# Mutant by mutant: a three-helix minibinder against a YbaB/EbfC family protein

The target is a YbaB/EbfC family DNA-binding protein from Mycobacteriales, and the sequence used may be just one domain of it. Nothing here was measured in a lab: the structures and the effects on binding are all computed.

Target sequence: MTEPAHFAGAAVSRSGLISVETTETGLPLSISVDPSELGRDPEQLARDIVRLCRQAANRAKLMRRAALTEVGVGEDIMKRLGLPTADAVALQEAAEEDEIGYDPGSWLRTAYE

The binder is an 81-residue helical minibinder. Each mutant was built on the best design so far, called the working design, which at first was this one.

Starting design: MSELIKALREFLERLAESDDDREVFEEIEEEIQSADMSEEEYEDLKAFLNVLANLAKKFDSREELLKILKALIDLLAEQQQ

Predicted structure:
């Protein structure tokens, strides 16, 4: 069984009108934008796309974490590799949805408990 | 990664100066094929250029397209640290 060369993650906007696929570092591999989104302010559209790319990158890292877990890699090594836990990713995604424009420090305190 | 971002910004400048998007994309693809990079880096960069080309097909306004591409490249630079 060969390992994948790299992992790709995906994310979709709440409306379903924007979807992205990225590498673990957030480089877009595909972006789909419904025509109704093309009339928006370009900077806001780009900001939404970057948010989705961040989510997709974190999900790709979770896929690598899962693969390493199956071969017996321990938590200490995963921490050294910079792979977030599923709980950390979920907290970050919830904080981004819950607190657009709010103090980022409050979601950081939640993530570290 | 700073070299990738620098290359993408130079590509954007060429695209902004050209009347023919296809020629600029073809030039960049040829330059990438001759570049000394890993196979994984090459495939990722080609996928990203395809993403930009697809976005170019979706926008009617060239000026707005260039603004979105610049914003994407700038924000990716901030994320790639």
């Amino acid at each position: 069984m060969t390992e994948p060369a790299h992992f790709a993650g995906a994310a979709v906007s709440r409306s379903g009108l924007i979807s992205v696929e990225t590498t673990e570092t957030g480089l877009p591999l595909s972006i789909s934008v419904d025509p109704s989104e093309l009339g928006r302010d370009p900077e806001q559209l780009a900001r939404d796309i970057v948010r989705l790319c961040r989510q997709a990158a974190n999900r790709a890292k979770l896929m690598r974490r899962a693969a390493l877990t199956e071969v017996g890699v321990g938590e200490d090594i995963m921490k050294r590799l910079g792979l977030p836990t599923a709980d950390a990713v979920a907290l970050q995604e919830a904080a981004e949805e819950d607190e657009i424009g709010y103090d980022p420090g409050s979601w950081l305190r939640t993530a570290y408990e | 990664m700073s070299e990738l971002i620098k290359a993408l910004r130079e590509f954007l400048e060429r695209l902004a100066e050209s009347d023919d998007d296809r020629e600029v994309f073809e030039e960049i693809e040829e330059e990438i094929q001759s570049a000394d990079m890993s196979e994984e880096e090459y495939e990722d960069l080609k996928a990203f250029l395809n993403v930009l080309a697809n976005l170019a097909k979706k926008f009617d306004s060239r000026e707005e397209l260039l603004k979105i591409l610049k914003a994407l490249i700038d924000l990716l630079a901030e994320q790639q640290q």

The site on the target has three parts: a loop from Glu24 to Pro28, a short strand stretch from Leu29 to Ile31, and helical residues between Leu38 and Lys61. Much of it is greasy (Leu27, Pro28, Leu29, Ile31, Leu38, Leu45, Ile49, Val50), with charges at Glu43, Arg54 and Lys61. The binder covers it with helices 3 and 4 and the loop between them.

## 1. p.Val51Thr, p.Glu64Thr and p.Leu76Met

This mutant carried three replacements. In helix 3, Val51 lay against target residues Pro28 to Ile31. In helix 4, Glu64 touched target Pro42 and Leu76 touched target Pro28.

It was this triple mutant whose consequences for binding were computed first: predicted binding improved. All three replacements were carried forward.

Thr51 now hydrogen-bonded the backbone of target Leu29 while still touching Ser30 and Ile31. Thr64 stayed on Pro42, and Met76 reached Gly26 and Leu27 as well as Pro28. A polar side chain that can bond to the strand's backbone may have helped, but the three effects were never separated.

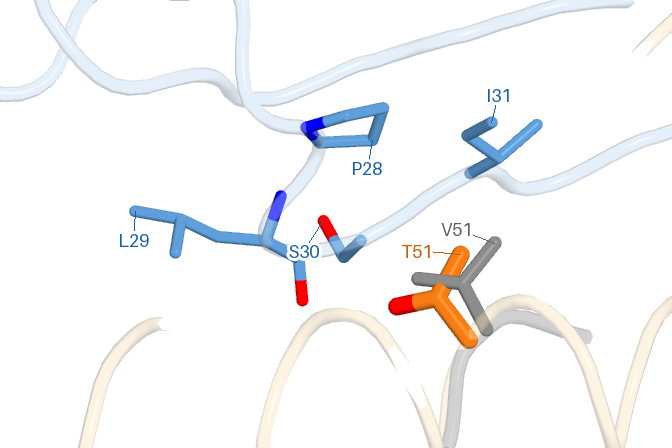
Close-up of p.Val51Thr with target Pro28, Leu29, Ser30 and Ile31; the old side chain is gray, the new one orange and the target blue. Each close-up shows one of several predicted models, with close polar atoms joined by dashes; the description keeps to bonds found in a majority of the models.

## 2. p.Lys58Gln

Lys58 sits near the end of helix 3. Its side chain hydrogen-bonded the backbone of target Val33 and rested on target Leu38.

Entry p.Lys58Gln — predicted effect: neutral for binding. The working design kept Lys58.

Gln58 made the same hydrogen bond and the same contact with Leu38. Both side chains are long and polar, so the lysine's positive charge probably mattered little here.

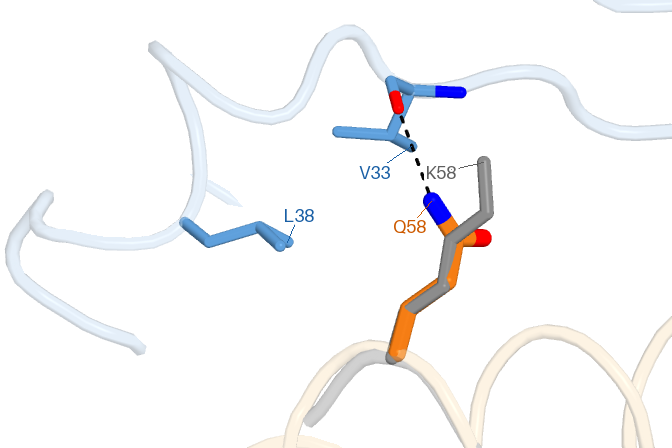
Close-up of p.Lys58Gln with target Val33 and Leu38.

## 3. p.Leu75Pro

Leu75, in helix 4, sat against target Val50, Cys53 and Arg54.

It was the p.Leu75Pro variant whose binding was modelled here, and that binding was predicted to be far weaker than that of the working design. Leu75 stayed.

Pro75 held no lasting contact with the target. Contacts also vanished at a distance: Lys58 with Leu38, and Gln79 with Thr25 and Lys61. Proline disrupts helices, which probably explains why the damage spread beyond one side chain.

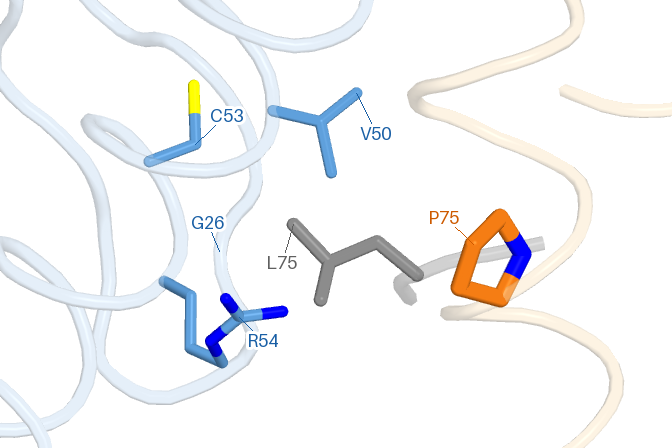
Close-up of p.Leu75Pro with target Gly26, Val50, Cys53 and Arg54.

## 4. p.Glu40Tyr

Glu40 is in helix 3, facing the target's N-terminal tail, where it made only slight contact with Ala5 and His6.

The consequences of p.Glu40Tyr for binding were computed next: predicted binding held. The replacement was not adopted.

Tyr40 touched more of the tail, namely Glu3, Pro4 and His6. The larger aromatic surface brought no predicted gain, perhaps because the tail contributes little to binding.

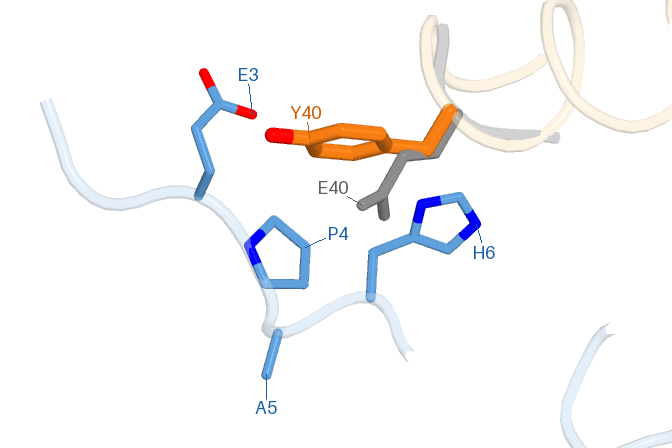
Close-up of p.Glu40Tyr with target Glu3, Pro4, Ala5 and His6.

## 5. p.Asp44Tyr and p.Phe59Trp

Two replacements came together. Asp44, in helix 3, hydrogen-bonded target His6 and touched Thr23 and Leu29. Phe59, in the loop after helix 3, sat on target Leu38 and Leu45.

Entry p.Asp44Tyr with p.Phe59Trp — predicted effect: strongly unfavorable for binding. Neither was kept.

Tyr44 touched only Leu29, and Trp59 only Leu38. Ala47 lost Leu29, while Thr51 lost its hydrogen bond to that residue's backbone and its contact with Ser30. Two bulkier side chains may have shifted helix 3, but the pair cannot be untangled.

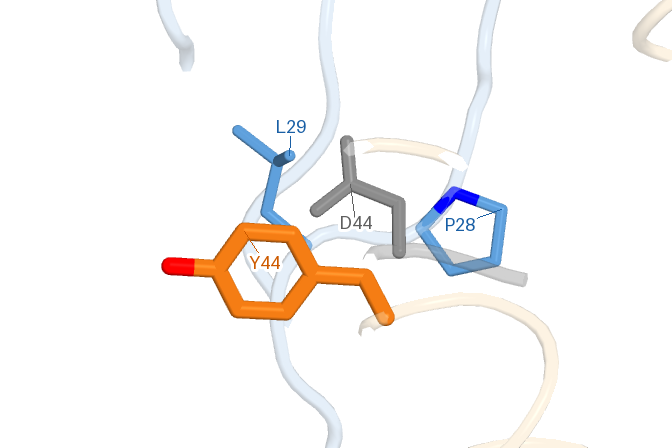
Close-up of p.Asp44Tyr with target Pro28 and Leu29, the old binder laid onto the new pose.

## 6. p.Phe48Ile

Phe48, in helix 3, lay over target Leu27 and Pro28.

It was the p.Phe48Ile variant whose binding was assessed here, and that binding was predicted to be weaker than that of the working design. Phe48 stayed.

Ile48 touched the same two residues, but Asp44 and Ala47 both lost Leu29, and Lys58 lost its hydrogen bond to the Val33 backbone. Isoleucine is smaller and has no aromatic ring, so it probably covered this greasy loop less well.

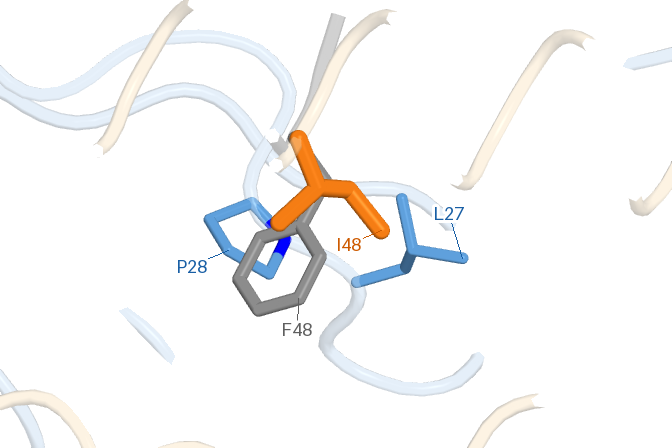
Close-up of p.Phe48Ile with target Leu27 and Pro28.

## 7. p.Leu55Phe

Leu55, in helix 3, touched target Ile31.

For p.Leu55Phe, the computed consequence was that predicted binding worsened. The replacement was dropped.

Phe55 left Ile31 for target Val33 and Ile49, and Lys58 lost its hydrogen bond to the Val33 backbone. Phenylalanine is just as greasy as leucine, so its extra bulk is the likelier problem.

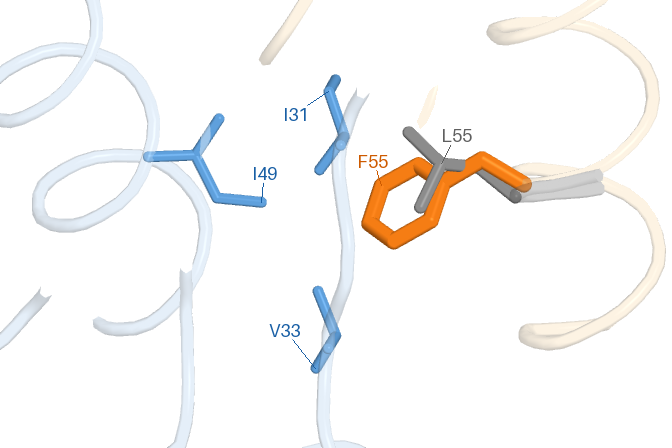
Close-up of p.Leu55Phe with target Ile31, Val33 and Ile49.

## 8. p.Lys58Arg

This mutant returned to Lys58, with its hydrogen bond to the backbone of target Val33 and its contact with Leu38.

Entry p.Lys58Arg — predicted effect: neutral for binding. Lysine remained in place.

Arg58 made only glancing contact with Val33, Asp34, Pro35 and Leu38, and the hydrogen bond was gone. Since predicted binding held anyway, that bond seems to have been worth little.

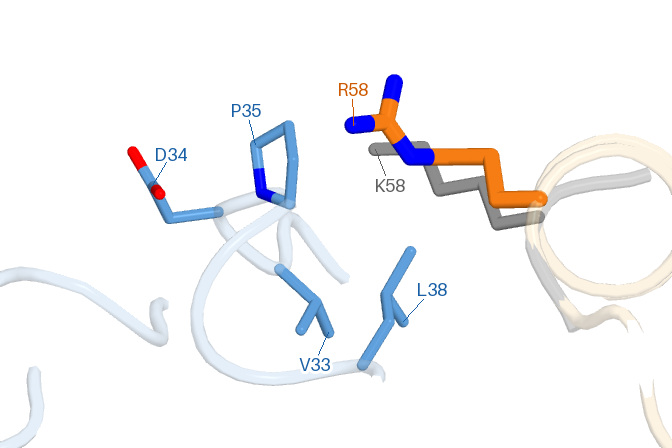
Close-up of p.Lys58Arg with target Val33, Asp34, Pro35 and Leu38.

## 9. p.Leu75Phe

Here the replaced residue was again Leu75 in helix 4, which sat against target Val50, Cys53 and Arg54.

It was the p.Leu75Phe variant whose binding was modelled, and that binding was predicted to be stronger than that of the working design. Phe75 was carried forward.

Phe75 kept all three contacts and added Gly26. Leu72 moved from Cys53 to Ile31, Met76 let go of Gly26, and Gln79 lost its hydrogen bond to Lys61. The larger greasy ring probably filled this part of the site better than leucine did.

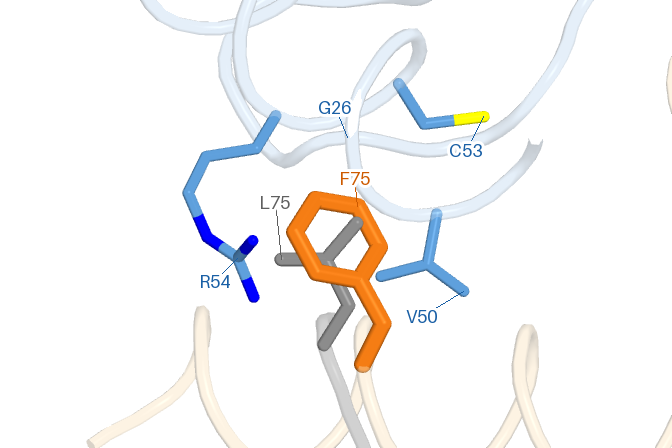
Close-up of p.Leu75Phe with target Gly26, Val50, Cys53 and Arg54.

## 10. p.Met1Tyr, p.Lys58Thr and p.Phe75Tyr

Three replacements were made at once. Met1, in the N-terminal loop, just grazed target Thr25. Lys58 hydrogen-bonded the Val33 backbone. Phe75 covered target Gly26, Val50, Cys53 and Arg54.

The consequences of this triple mutant were computed together: predicted binding worsened sharply. None of the three was kept.

Tyr1 lost its contact, Thr58 touched Leu38 without the hydrogen bond, and Tyr75 met the same four residues as Phe75. Asp44 also lost Leu29, and Gln79 lost Thr25. These contacts do not explain so large a drop, and no single replacement can be blamed.

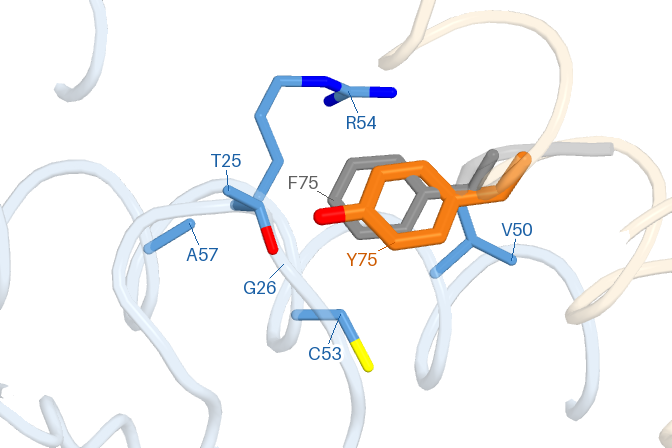
Close-up of p.Phe75Tyr with target Thr25, Gly26, Val50, Cys53, Arg54 and Ala57.

## 11. p.Phe59Arg and p.Leu72Val

Phe59, in the loop, sat on target Leu38 and Leu45. Leu72, in helix 4, touched target Ile31.

Entry p.Phe59Arg with p.Leu72Val — predicted effect: unfavorable for binding. The working design was unchanged.

Arg59 held nothing on the target, and Val72 touched Pro28 instead of Ile31. Ile68 lost Leu45, Gln79 lost Thr25, and the salt bridge between Glu78 and target Arg54 disappeared. A charged side chain suits a greasy patch poorly, though the smaller Val72 may share the blame.

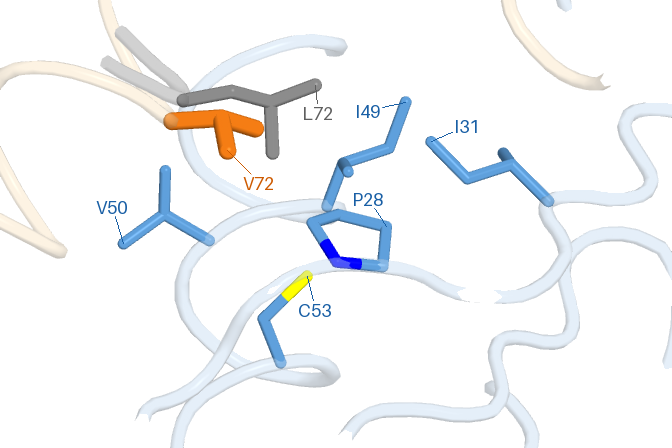
Close-up of p.Leu72Val with target Pro28, Ile31, Ile49, Val50 and Cys53.

## 12. p.Ala47Tyr

Ala47, in helix 3, touched target Leu29.

It was the p.Ala47Tyr variant whose binding was assessed, and that binding was predicted to be weaker than that of the working design. Ala47 stayed.

Tyr47 still touched Leu29, but Asp44 no longer did. The likely reason is size: tyrosine is far bulkier than alanine.

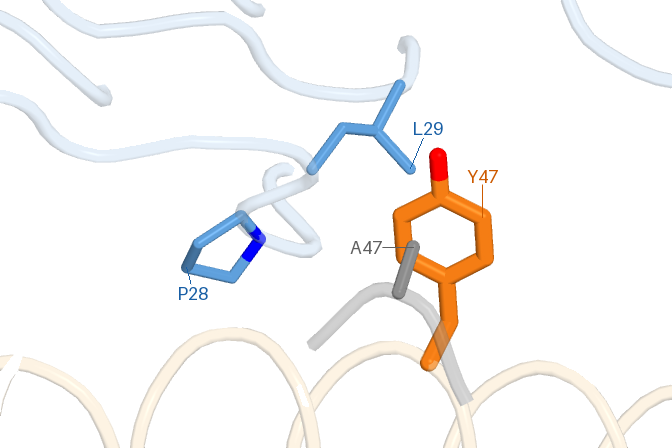
Close-up of p.Ala47Tyr with target Pro28 and Leu29.

## 13. p.Ala47Thr and p.Phe59Ile

This mutant paired Ala47, on target Leu29, with Phe59, on target Leu38 and Leu45.

The consequences of the pair were computed jointly: predicted binding improved. Both replacements were carried forward.

Thr47 touched Leu27 rather than Leu29, and Ile59 only brushed Leu38. Thr51 gained a hydrogen bond to the Pro28 backbone, while Asp44 lost both His6 and Leu29, and Phe48 lost Leu27. Threonine's modest size may suit position 47, but the gain cannot be assigned to either replacement.

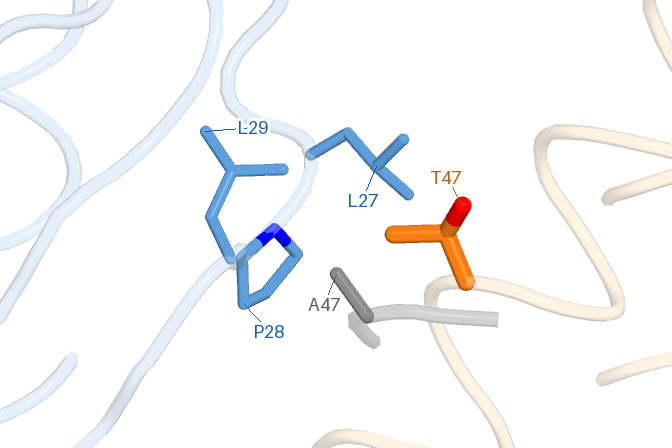
Close-up of p.Ala47Thr with target Leu27, Pro28 and Leu29.

## 14. p.Lys67Ala

Lys67, in helix 4, lay beside target Pro42 and Glu43.

Entry p.Lys67Ala — predicted effect: neutral for binding. Lys67 was retained.

Ala67 still touched Pro42 but lost Glu43, while the binder's Ala71 gained target Ala46. Lysine's charge complements Glu43, yet this edge contact seems to have counted for little.

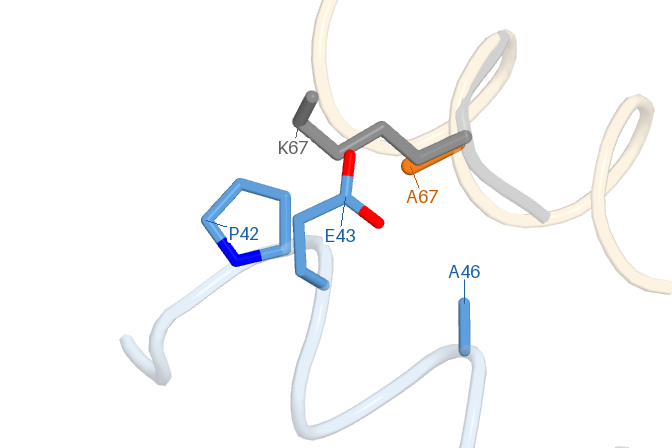
Close-up of p.Lys67Ala with target Pro42, Glu43 and Ala46.

## 15. p.Glu63Lys

Glu63, at the start of helix 4, touched target Pro42.

It was the p.Glu63Lys variant whose binding was modelled, and that binding was predicted to be on par with that of the working design. Glu63 stayed.

Lys63 made no lasting contact. Reversing the charge cost nothing in the prediction, so this position is probably peripheral.

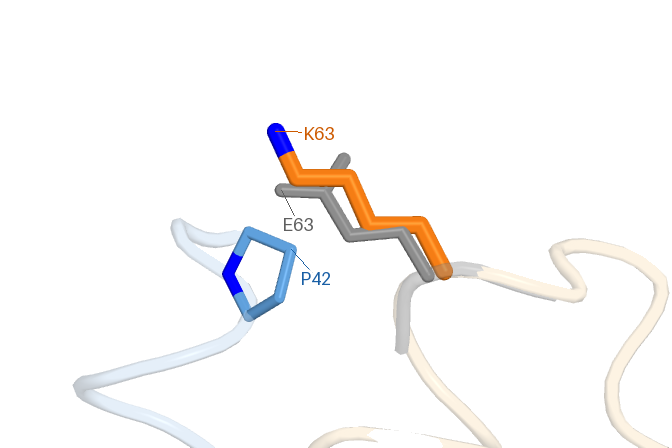
Close-up of p.Glu63Lys with target Pro42.

## 16. p.Leu52Ala

Leu52, in helix 3, had no lasting contact with the target.

The consequences of p.Leu52Ala were computed in the same way: predicted binding improved. Ala52 was carried forward.

Ala52 did not touch the target either. Elsewhere, Ile59 settled on Leu38, Ile68 regained Leu45 and Met76 regained Leu27, while Thr51 lost Ser30. The smaller side chain may have acted indirectly, but the contacts do not show how.

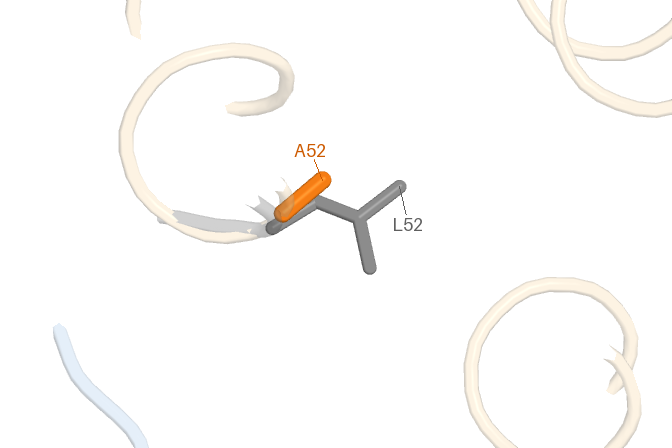
Close-up of p.Leu52Ala, with no target residue close enough to be drawn.

## The final design

The p.Leu52Ala mutant was the best design overall, with predicted binding far stronger than that of the starting design. It combined Thr47, Thr51, Ala52, Ile59, Thr64, Phe75 and Met76.

Final design: MSELIKALREFLERLAESDDDREVFEEIEEEIQSADMSEEEYEDLKTFLNTAANLAKKIDSRETLLKILKALIDFMAEQQQ

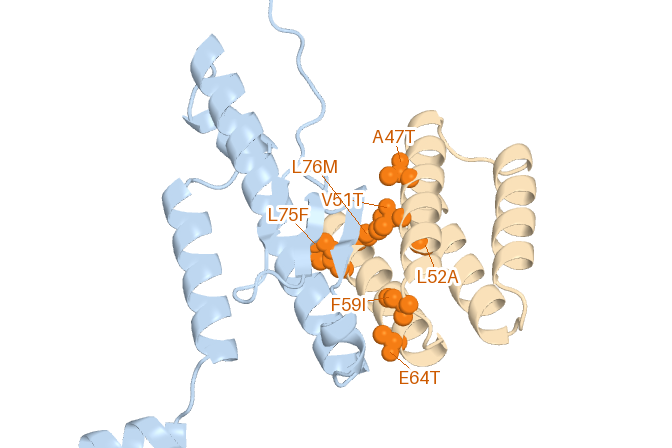
The whole final complex, with the target pale blue, the binder pale orange and side chains that differ from the start as orange spheres.

## What this target wants from a binder

The predictions favored a greasy core with a few polar contacts. On helix 3, Phe48 and Leu55 covered target Pro28 and Ile31, and the one alternative tried at each was predicted to be worse. Position 47 favored a small residue over tyrosine. Thr51 could bond to the backbone of Pro28 and Leu29, although it arrived with other replacements.

On helix 4, position 75 carried the clearest lesson: phenylalanine was favored over leucine, and proline was to be avoided. Tyrosine there remains doubtful, having been tried only in company. Ile68, Leu72 and Met76 supplied further greasy contact, while Glu78 paired with target Arg54.

In the loop, isoleucine at 59 belonged to a favorable pair, and tryptophan and arginine to unfavorable combinations, so its own effect is unresolved. Positions 40, 63 and 67 tolerated the changes tried, as did 58 with glutamine or arginine. More contacts at the edge did not by themselves predict tighter binding.